Designing an antibody against a helical site on an Ambispora gerdemannii protein

The site on the target, 12990_t:CDS:1 from Ambispora gerdemannii, posed a problem of mixed chemistry. Its helices presented lysines and acidic groups beside leucines, isoleucines and a phenylalanine, so a binder had to cover oily surface while accommodating the charges around it. Every structure and every verdict on binding here was computed, not measured.

Target sequence: MPEQSVTPSNSVYDAQHEEIDIFLESIKNKPILEQKQKLGDRLFPKVKATVKSLGMKAQASKVTIILLDTDDLRELAHSMNDPDRFKVKVEAAVAKIATGSIAAK

Starting antibody Fv, heavy and light variable domains: VH: QVQLQQSGAELSKPGASVKMSCKASGYTFTEYDMHWIKQRPGQGLEWIGYIYPGQGITEYNQNFKDKATLTADKSSSTAYMELSSLTSEDSAVYYCARESFTFDYWGQGTTLTVSS VL: DIQLTQSPSSLAVSAGDNVTMSCKSSQSLGTPFTDLTDFAWYQQKPGQSPKLLIYWGSFRYSGVPDRFTGSGSGTDFTLTISRVQVEDLAIYYCHQGDTPPTFGGGTKLEIK

Here is the predicted structure of the unmutated complex.
């Protein structure tokens, strides 16, 4: 049996982790608000998909802004490839949006 | 390159309905909300609602929930808005707009004139 | 609903001038710890659809010249245009993305 086995969990995870580290390296010397802009641009599609898949009515833009309010942008960036951890972060951000956002169902 | 191509101008009578379209190209139609915005002369911009084509989720401004119906056809990457029970107050330019962080791409607008 | 009040409603300036226009929100916008807000500025030239200039209160959209600067937080937001050019003739709208999203009434900029 020819062996060209890609073990998707480990090799895919390592490549995703390295890709995020390359991104973080590319922005590390920029002012903090520019780092947040660049990370926010990457976060937004994932936030949108997560909010919609969970049936939440929260606005992805506002959720993304709240996620960026952190002292640890590295941990936030890596959370994009950890679906369970990212879901928890999105849920917490949605909970911080008081009344006045798109109503949750 | 992202483009939103809206259907042509409409002339309608009071009490009728009209359905206008917004054809999207240059991006994955199902991944972004499509919004509709009304612009009357002298009254600025007014948000109508959105559709998320990937799941058919809609949300409406309370002022338009009995006026507008938003639909989408994923196979043609086209969003639609139907306006019912037309009055002269519905005479306006109507825009579709894609939402990323905010409305980053807008259609060219569809002018609706409601006259007897 | 959050009301956005723009001032002035119109102004006329000479090319090369610096201009500032204001947008005031009826409720505080933003997060507790940053100036990032779901707040945007749009430019609408005569006969055209609106175009995005500024998002998150202060970030220029791709391709927007750096003479356009958004600033402010809370209830008070400002768009500044340095060295105004003839092609900047437009109506400028502020926008907040809370629910429902709302727009200001616009500031019309004319170039003498």
């Amino acid at each position: 049996m020819p062996e060209q086995s890609v073990t998707p969990s480990n090799s895919v995870y390592d490549a995703q982790h390295e890709e995020i580290d390359i991104f973080l390296e590319s922005i590390k010397n920029k002012p903090i608000l520019e780092q947040k802009q660049k990370l926010g641009d990457r976060l937004f599609p994932k936030v949108k998909a997560t909010v919609k898949s969970l049936g939440m009515k929260a606005q992805a833009s506002k959720v993304t802004i709240i996620l960026l309010d952190t002292d640890d942008l590295r941990e936030l960036a890596h959370s994009m490839n950890d679906p369970d951890r990212f879901k928890v972060k999105v849920e917490a951000a949605v909970a911080k949006i008081a009344t006045g956002s798109i109503a949750a169902k | 390159q992202v483009q939103l191509q809206q259907s042509g101008a409409e002339l309608s009578k009071p009490g009728a309905s009209v359905k206008m379209s917004c054809k999207a190209s240059g991006y994955t139609f199902t991944e972004y909300d499509m919004h509709w915005i009304k612009q009357r002369p002298g009254q600025g911009l007014e948000w109508i609602g959105y559709i998320y084509p990937g799941q058919g989720i809609t949300e409406y401004n309370q002022n338009f929930k009995d006026k507008a119906t938003l639909t989408a056809d994923k196979s043609s990457s086209t969003a639609y808005m139907e306006l019912s029970s037309l009055t002269s107050e519905d005479s306006a330019v109507y825009y579709c707009a894609r939402e990323s962080f905010t409305f980053d791409y807008w259609g060219q607008g569809t002018t609706l004139t409601v006259s007897s | 609903d959050i009301q956005l009040t723009q001032s002035p409603s119109s102004l006329a300036v000479s090319a090369g001038d610096n201009v500032t226009m204001s947008c005031k929100s009826s409720q505080s916008l933003g997060t507790p710890f940053t100036d990032l807000t779901d707040f945007a500025w749009y430019q609408q030239k005569p006969g055209q659809s609106p175009k995005l200039l500024i998002y998150w209160g202060s970030f220029r959209y791709s391709g927007v010249p750096d003479r356009f600067t958004g600033s402010g937080s809370g209830t008070d937001f400002t768009l500044t245009i340095s060295r105004v050019q003839v092609e900047d003739l437009a109506i400028y709208y502020c926008h907040q993305g809370d629910t429902p999203p709302t727009f200001g009434g616009g500031t019309k900029l004319e170039i003498k």

Numbering runs sequentially along each chain rather than following an antibody scheme. At the start, the heavy chain faced target Phe44, Lys48 and Lys52, while the light chain lay across target Gln37 and the stretch from Gln59 to Asp69.

The heavy-chain D33N + light-chain L36G form of the binder was predicted to grip the target far less tightly than the starting design. Heavy-chain Asp33, in CDR-H1, had formed salt bridges with target Lys48 and Lys52, and light-chain Leu36, in CDR-L1, had rested on target Leu68. The mutant could not be placed reliably, and losing the charge, the nonpolar side chain or both may have been responsible.

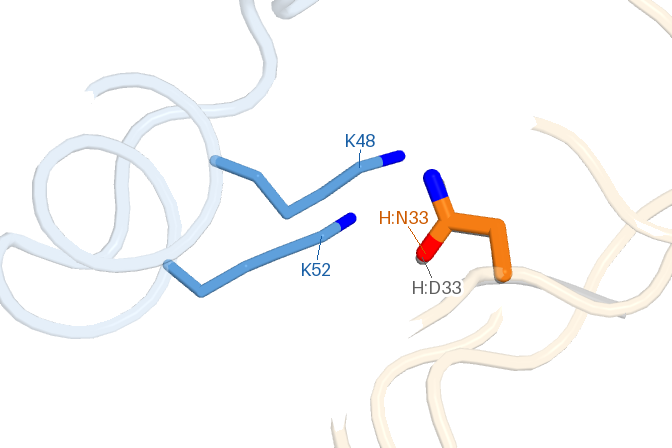
Heavy-chain D33N overlaid on the earlier pose near Lys48 and Lys52, with the old side chain gray, the new one orange and target residues blue. The close-ups each come from a single predicted structure, whose polar contacts are dashed; the text goes by what most predictions agree on, which may be fewer bonds.

For heavy-chain Y52W + light-chain D98N, the predicted association was on par with the starting design. In CDR-H2, tryptophan reached target Lys48 as well as the Lys52 that tyrosine had touched. In CDR-L3, neutral asparagine gave up the aspartate's salt bridge to target Lys62, and the pose shifted. A gain and a loss may have cancelled.

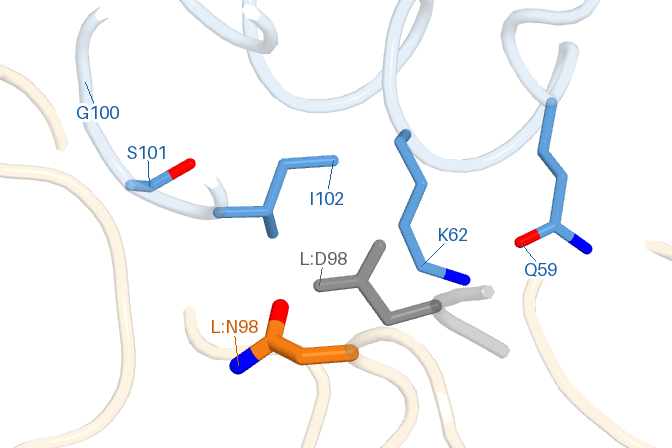
Light-chain D98N near target Gln59, Lys62 and Ile102.

Introducing light-chain L36G + D98L gave looser predicted binding. Glycine removed the side chain that had met target Leu68, and leucine could not replace the aspartate's charge opposite target Lys62. Again no reliable pose emerged. Both mutants with this glycine suffered, which cast suspicion on it, although it was never tried alone.

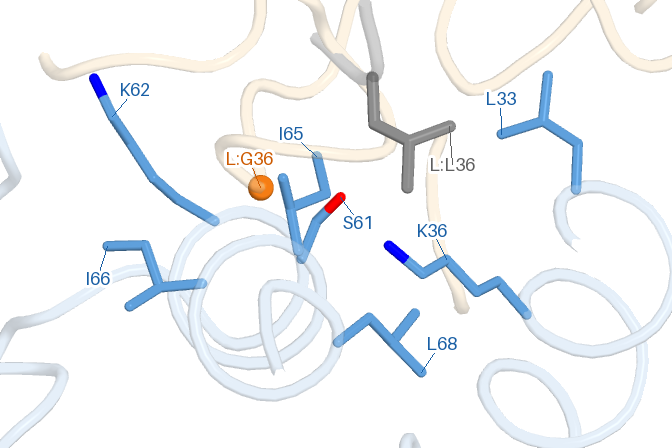
Light-chain L36G overlaid on the earlier pose near target Lys36, Ile65 and Leu68.

Carrying light-chain G97S, the modelled complex appeared as stable as the starting one. This CDR-L3 position hydrogen-bonded to target Gln59 through its backbone, which serine could do as well as glycine. The pose shifted, moving light-chain Leu36 from target Leu68 to Ile65, with no net benefit.

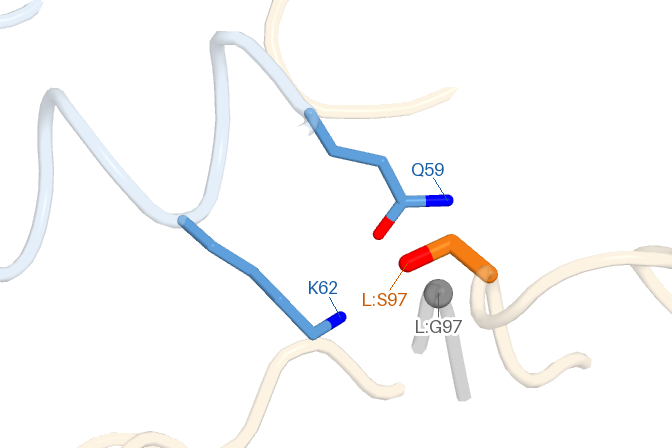
Light-chain G97S beside target Gln59 and Lys62.

The light-chain R60S + D98Q form was predicted to grip less tightly. The CDR-L2 arginine had only grazed target Gln37, and serine made no lasting contact. Glutamine lost the salt bridge to target Lys62, and heavy-chain Phe101 lost its backbone hydrogen bond to target Ser61. The missing charge pair was a plausible cause, though asparagine there had been tolerated with a different partner.

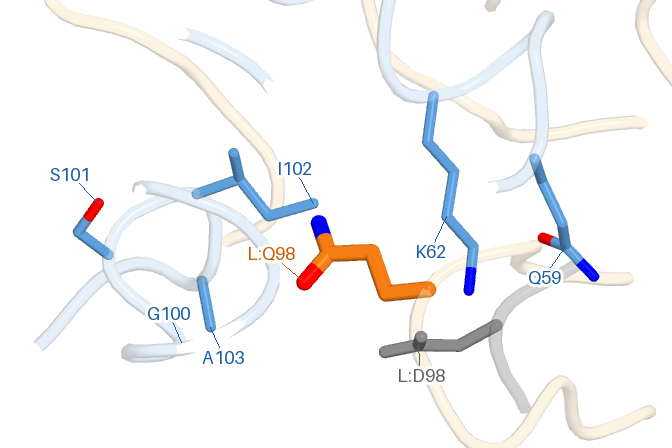
Light-chain D98Q near target Lys62, Ile102 and Ala103.

For light-chain Y55F, the computed association matched that of the starting design. Removing this framework tyrosine's hydroxyl ended its hydrogen bond to target Gln37, but the ring still lay against that residue. The bond apparently added little, as is common when water can take its place.

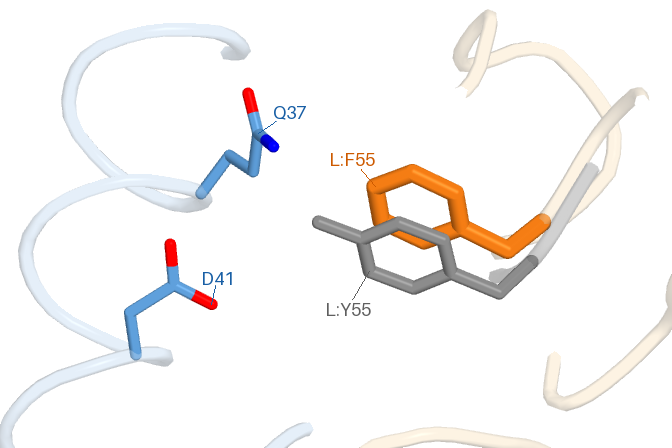
Light-chain Y55F near target Gln37 and Asp41.

With light-chain D38W introduced, predicted binding held steady. The CDR-L1 aspartate had hydrogen-bonded to target Ser61 and touched Ile65, whereas tryptophan lay against target Lys62 and Ile65. Heavy-chain Phe101 meanwhile lost its hold on target Phe44 and Ser61, so the new packing may only have paid for what was lost.

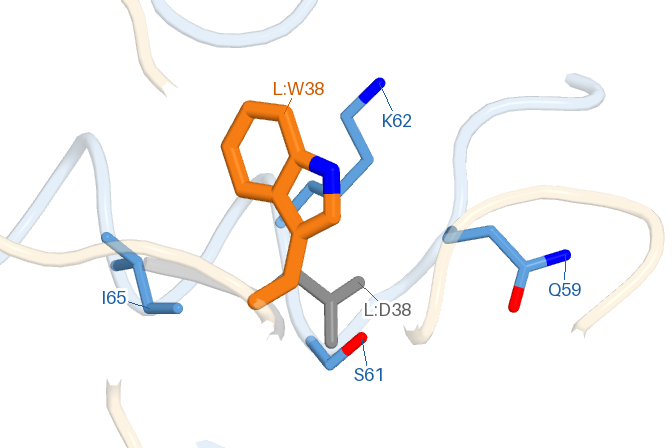
Light-chain D38W among target Ser61, Lys62 and Ile65.

Carrying light-chain D38R, the modelled complex appeared less stable. Arginine touched target Phe44 and Ser61 but kept neither the aspartate's hydrogen bond nor its contact with target Ile65. Since bulky tryptophan had been tolerated, the likelier problem was a positive charge near target Lys62. The starting design remained the best design so far.

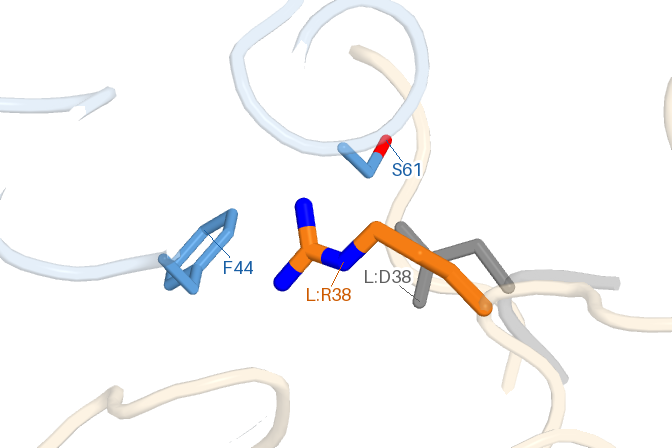
Light-chain D38R near target Phe44 and Ser61, with the old binder overlaid on the new pose.

The heavy-chain F101N form was predicted to grip more tightly. In CDR-H3, phenylalanine had covered target Gly40, Asp41 and Phe44. Asparagine kept the Phe44 contact and the backbone hydrogen bond to target Ser61, and added a hydrogen bond to the backbone of Gly40. Glycine leaves a helix backbone exposed, which probably suited a small amide. Heavy-chain Tyr32 also reached target Pro45, although heavy-chain Asp33 lost its bridge to target Lys52. This became the best design so far.

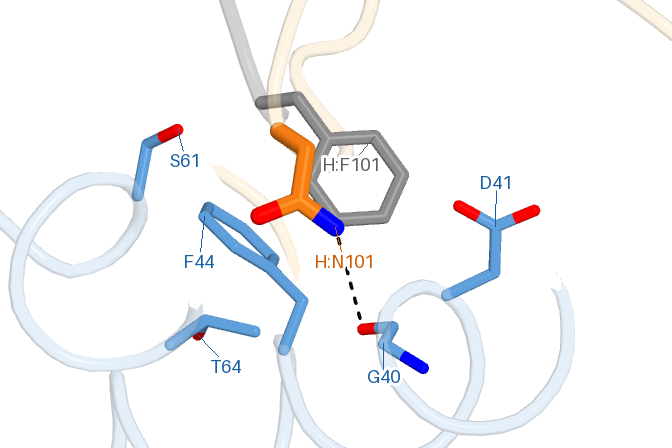
Heavy-chain F101N near target Gly40, Phe44 and Ser61.

For heavy-chain Y52I + light-chain F33W, the predicted association was strongly disfavored relative to the best design so far. Heavy-chain Tyr52 had by now lain against both target Lys48 and Lys52, but isoleucine only brushed Lys48. In CDR-L1, tryptophan met target Ile66 where phenylalanine had met Lys96. A flat ring can support the long lysine side chains, and losing it may have mattered, though the substitutions were not separated.

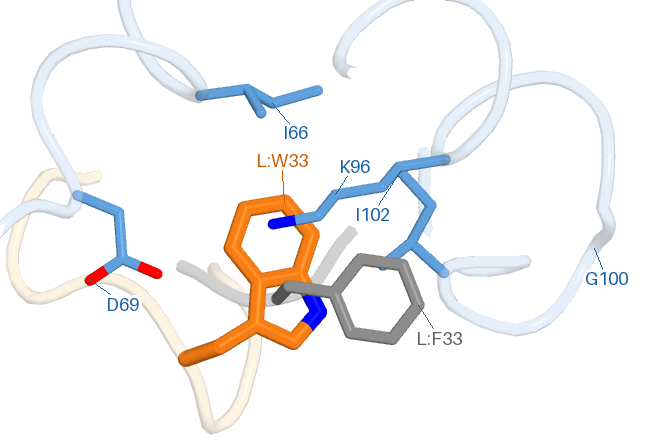
Light-chain F33W near target Ile66, Asp69 and Lys96.

Introducing heavy-chain Y52F + light-chain F33H loosened predicted binding. The new phenylalanine kept both lysine contacts, while histidine left target Lys96 and scarcely reached Asp69. Heavy-chain Asn101 also swapped its hydrogen bond from the target's Gly40 backbone to Asp41. Keeping an aromatic ring in CDR-H2 was thus not enough to protect this mutant.

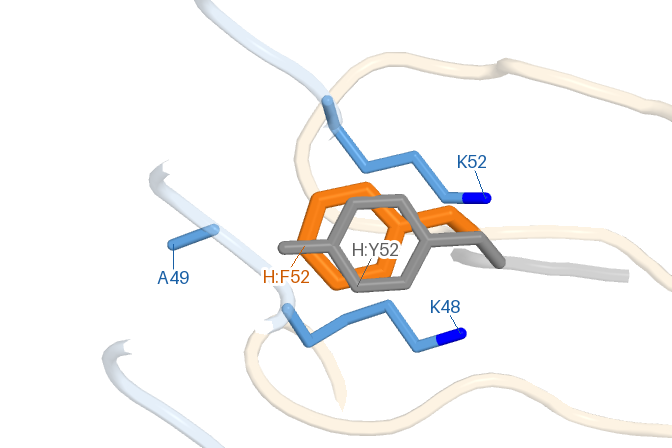
Heavy-chain Y52F beside target Lys48 and Lys52.

Carrying light-chain T37Y + F59R, the modelled complex appeared as stable as the best design so far. Tyrosine, like threonine, hardly touched target Ile65. In CDR-L2, arginine traded phenylalanine's contact with target Leu33 for a salt bridge to Asp41, but came near target Lys38. The pose shifted, and the heavy chain gained salt bridges while losing aromatic packing, changes that seemed to balance.

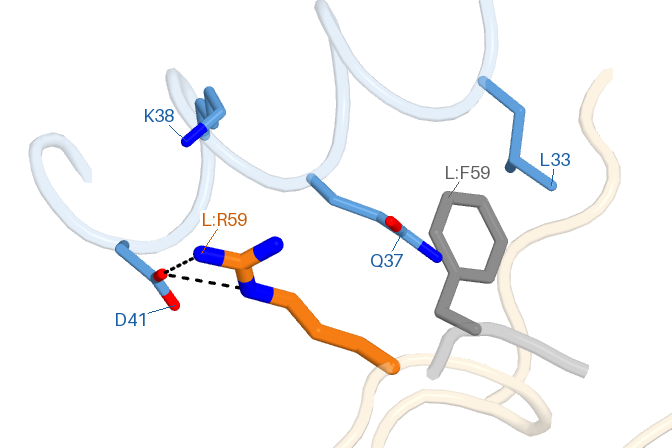
Light-chain F59R among target Leu33, Gln37, Lys38 and Asp41.

The light-chain T31L + L36F form was predicted to grip more tightly. In the best design so far, light-chain Thr31 had made no lasting contact, and leucine now reached target Ile66 and Ile102. Light-chain Leu36 had touched only target Ile65, whereas phenylalanine also spanned target Leu33, Lys36 and Leu68. Larger nonpolar side chains in CDR-L1 presumably buried more of this oily face. Neither could take sole credit, and both were carried forward.

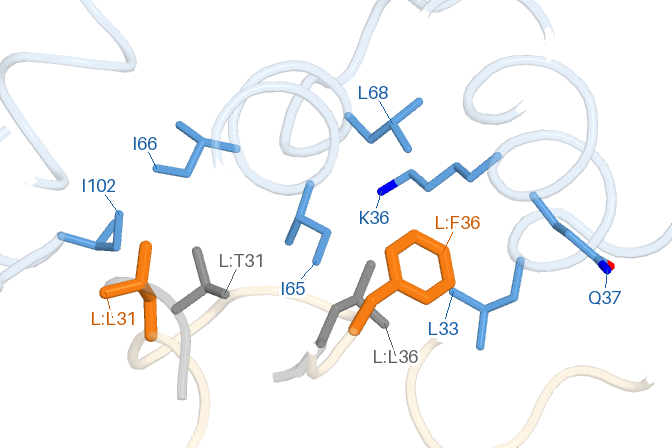
Light-chain T31L + L36F against target Leu33, Lys36, Ile65, Ile66, Leu68 and Ile102.

For heavy-chain S100M + light-chain F36M, the predicted association was on par with the best design so far. The CDR-H3 serine had been marginal to the interface, and methionine there met target Asp41, Phe44 and Pro45. The light-chain methionine kept the phenylalanine's contacts except target Leu33. Heavy-chain salt bridges to target Lys48 and Lys52 appeared, perhaps offsetting the loss of the hydrogen bond from heavy-chain Asn101 to target Gly40.

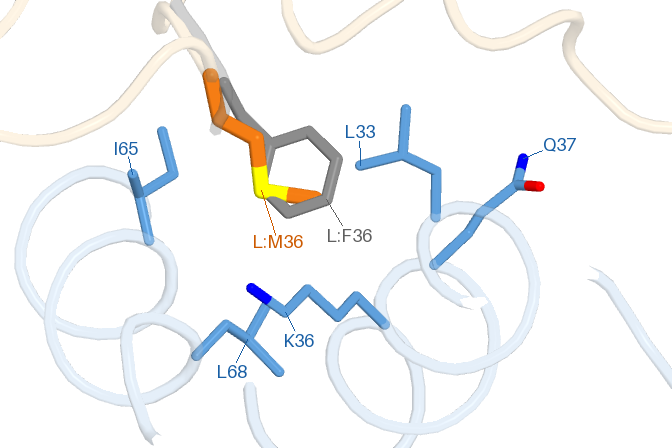
Light-chain F36M near target Leu33, Lys36, Ile65 and Leu68.

Introducing heavy-chain I57E + light-chain Y61K tightened predicted binding. In CDR-H2, glutamate preserved isoleucine's packing against target Lys52 and added a salt bridge. Neither side chain at light-chain position 61 held a steady contact, so the glutamate was the likelier contributor, though it was not tested alone. Light-chain Asp38 also engaged target Ser61 and Lys62, while heavy-chain Tyr50 and Asn101 lost hydrogen bonds to target Lys52 and Ser61, respectively. Both substitutions were kept.

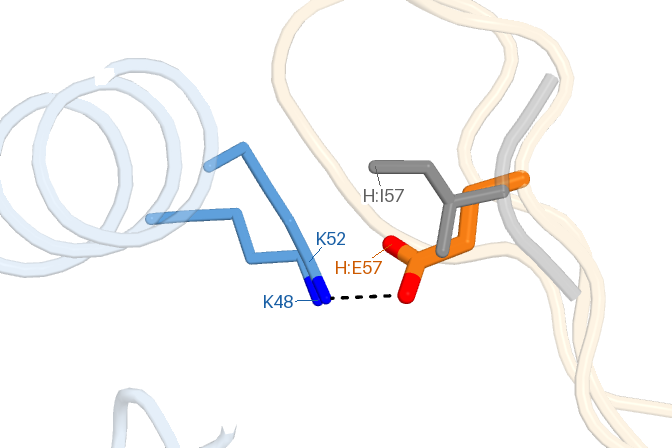
Heavy-chain I57E near target Lys48 and Lys52.

Carrying heavy-chain Q55D + light-chain D38M, the modelled complex appeared as stable as the best design so far. In CDR-H2, aspartate turned glutamine's faint contact with target Lys52 into a salt bridge, but heavy-chain Glu57 stopped packing there. Methionine exchanged polar bonds to target Ser61 and Lys62 for packing against them and Ile65. The acids may have competed for one lysine, or the substitutions may have offset each other.

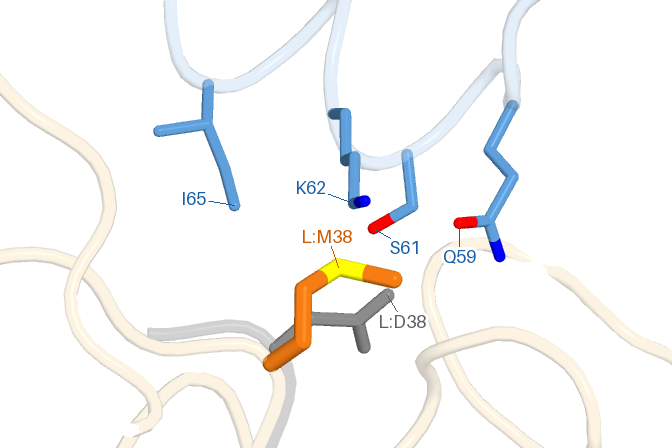
Light-chain D38M among target Ser61, Lys62 and Ile65.

The light-chain P32K + F33N form was predicted to grip just as tightly as the best design so far. Proline had skimmed target Gly100, while lysine touched target Ala103 and bonded to it backbone to backbone. Asparagine, like phenylalanine, stayed at the fringe of target Asp69. Light-chain Asp38 lost its bridge to target Lys62, and new polar contacts elsewhere brought no net gain.

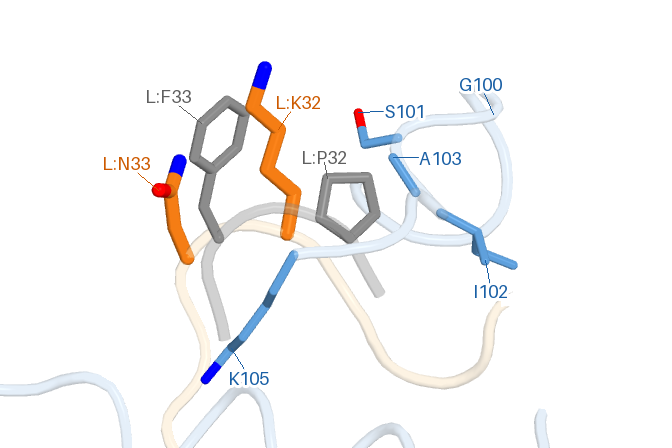
Light-chain P32K + F33N near target Gly100, Ile102 and Ala103.

For heavy-chain S100M alone, the predicted association was disfavored relative to the best design so far. Methionine pressed on target Asp41 and Phe44, which serine had only grazed, but heavy-chain Asp33 stopped packing against target Lys48. As in the earlier, neutral mutant with this methionine, heavy-chain Asn101 switched its hydrogen bond from target Gly40 to Asp41. The extra bulk probably disturbed its neighbor, at a cost that depended on the other residues present.

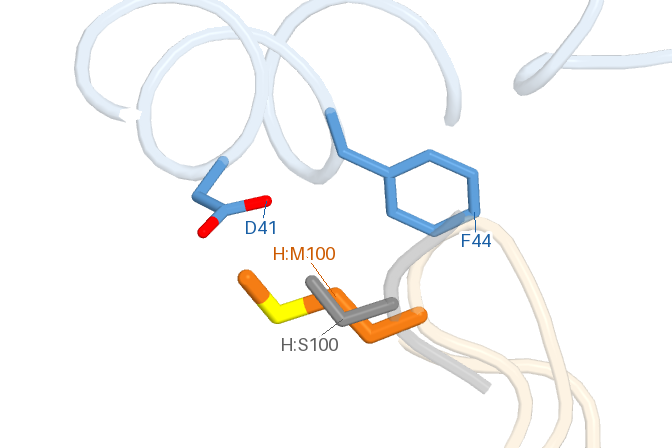
Heavy-chain S100M beside target Asp41 and Phe44.

The best design overall combined heavy-chain I57E + F101N with light-chain T31L + L36F + Y61K. Its interface was modelled with confidence, and it was predicted to bind far better than the starting design.

Final sequence: VH: QVQLQQSGAELSKPGASVKMSCKASGYTFTEYDMHWIKQRPGQGLEWIGYIYPGQGETEYNQNFKDKATLTADKSSSTAYMELSSLTSEDSAVYYCARESNTFDYWGQGTTLTVSS VL: DIQLTQSPSSLAVSAGDNVTMSCKSSQSLGLPFTDFTDFAWYQQKPGQSPKLLIYWGSFRKSGVPDRFTGSGSGTDFTLTISRVQVEDLAIYYCHQGDTPPTFGGGTKLEIK

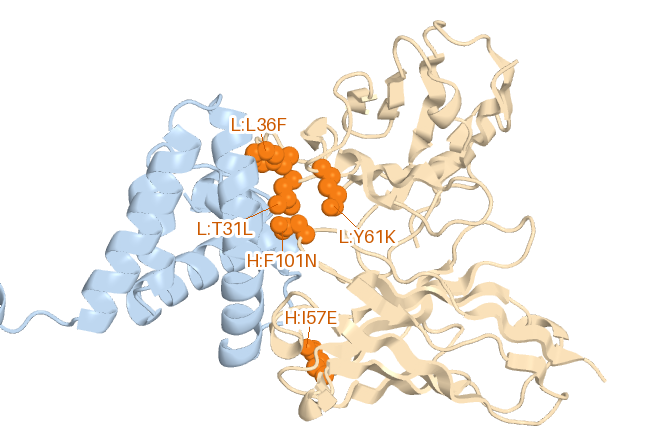
The final complex, with the target pale blue, the binder pale orange and the side chains changed from the start as orange spheres.

On the heavy chain, the predictions favored acids at positions 33 and 57 facing target Lys48 and Lys52, with Tyr52 lying against both lysines. They preferred asparagine to phenylalanine at position 101, where it bonded to the backbone of target Gly40 and touched Phe44, and a small serine beside it at position 100.

On the light chain, they favored nonpolar cover for target Ile65, Ile66 and Leu68, supplied by leucine at position 31, a large hydrophobic side chain at 36, and Trp56, which was never varied. Light-chain Asp38 and Asp98 paired with target Lys62, although position 38 also tolerated tryptophan and, in combination, methionine.

The predictions argued against arginine at light-chain position 38 and extra bulk at heavy-chain position 100. Less directly, since these came only in pairs, they argued against glycine at light-chain position 36, neutralizing heavy-chain Asp33 or light-chain Asp98, and removing the ring at heavy-chain position 52. Added contacts were most promising when the neighboring interactions survived them.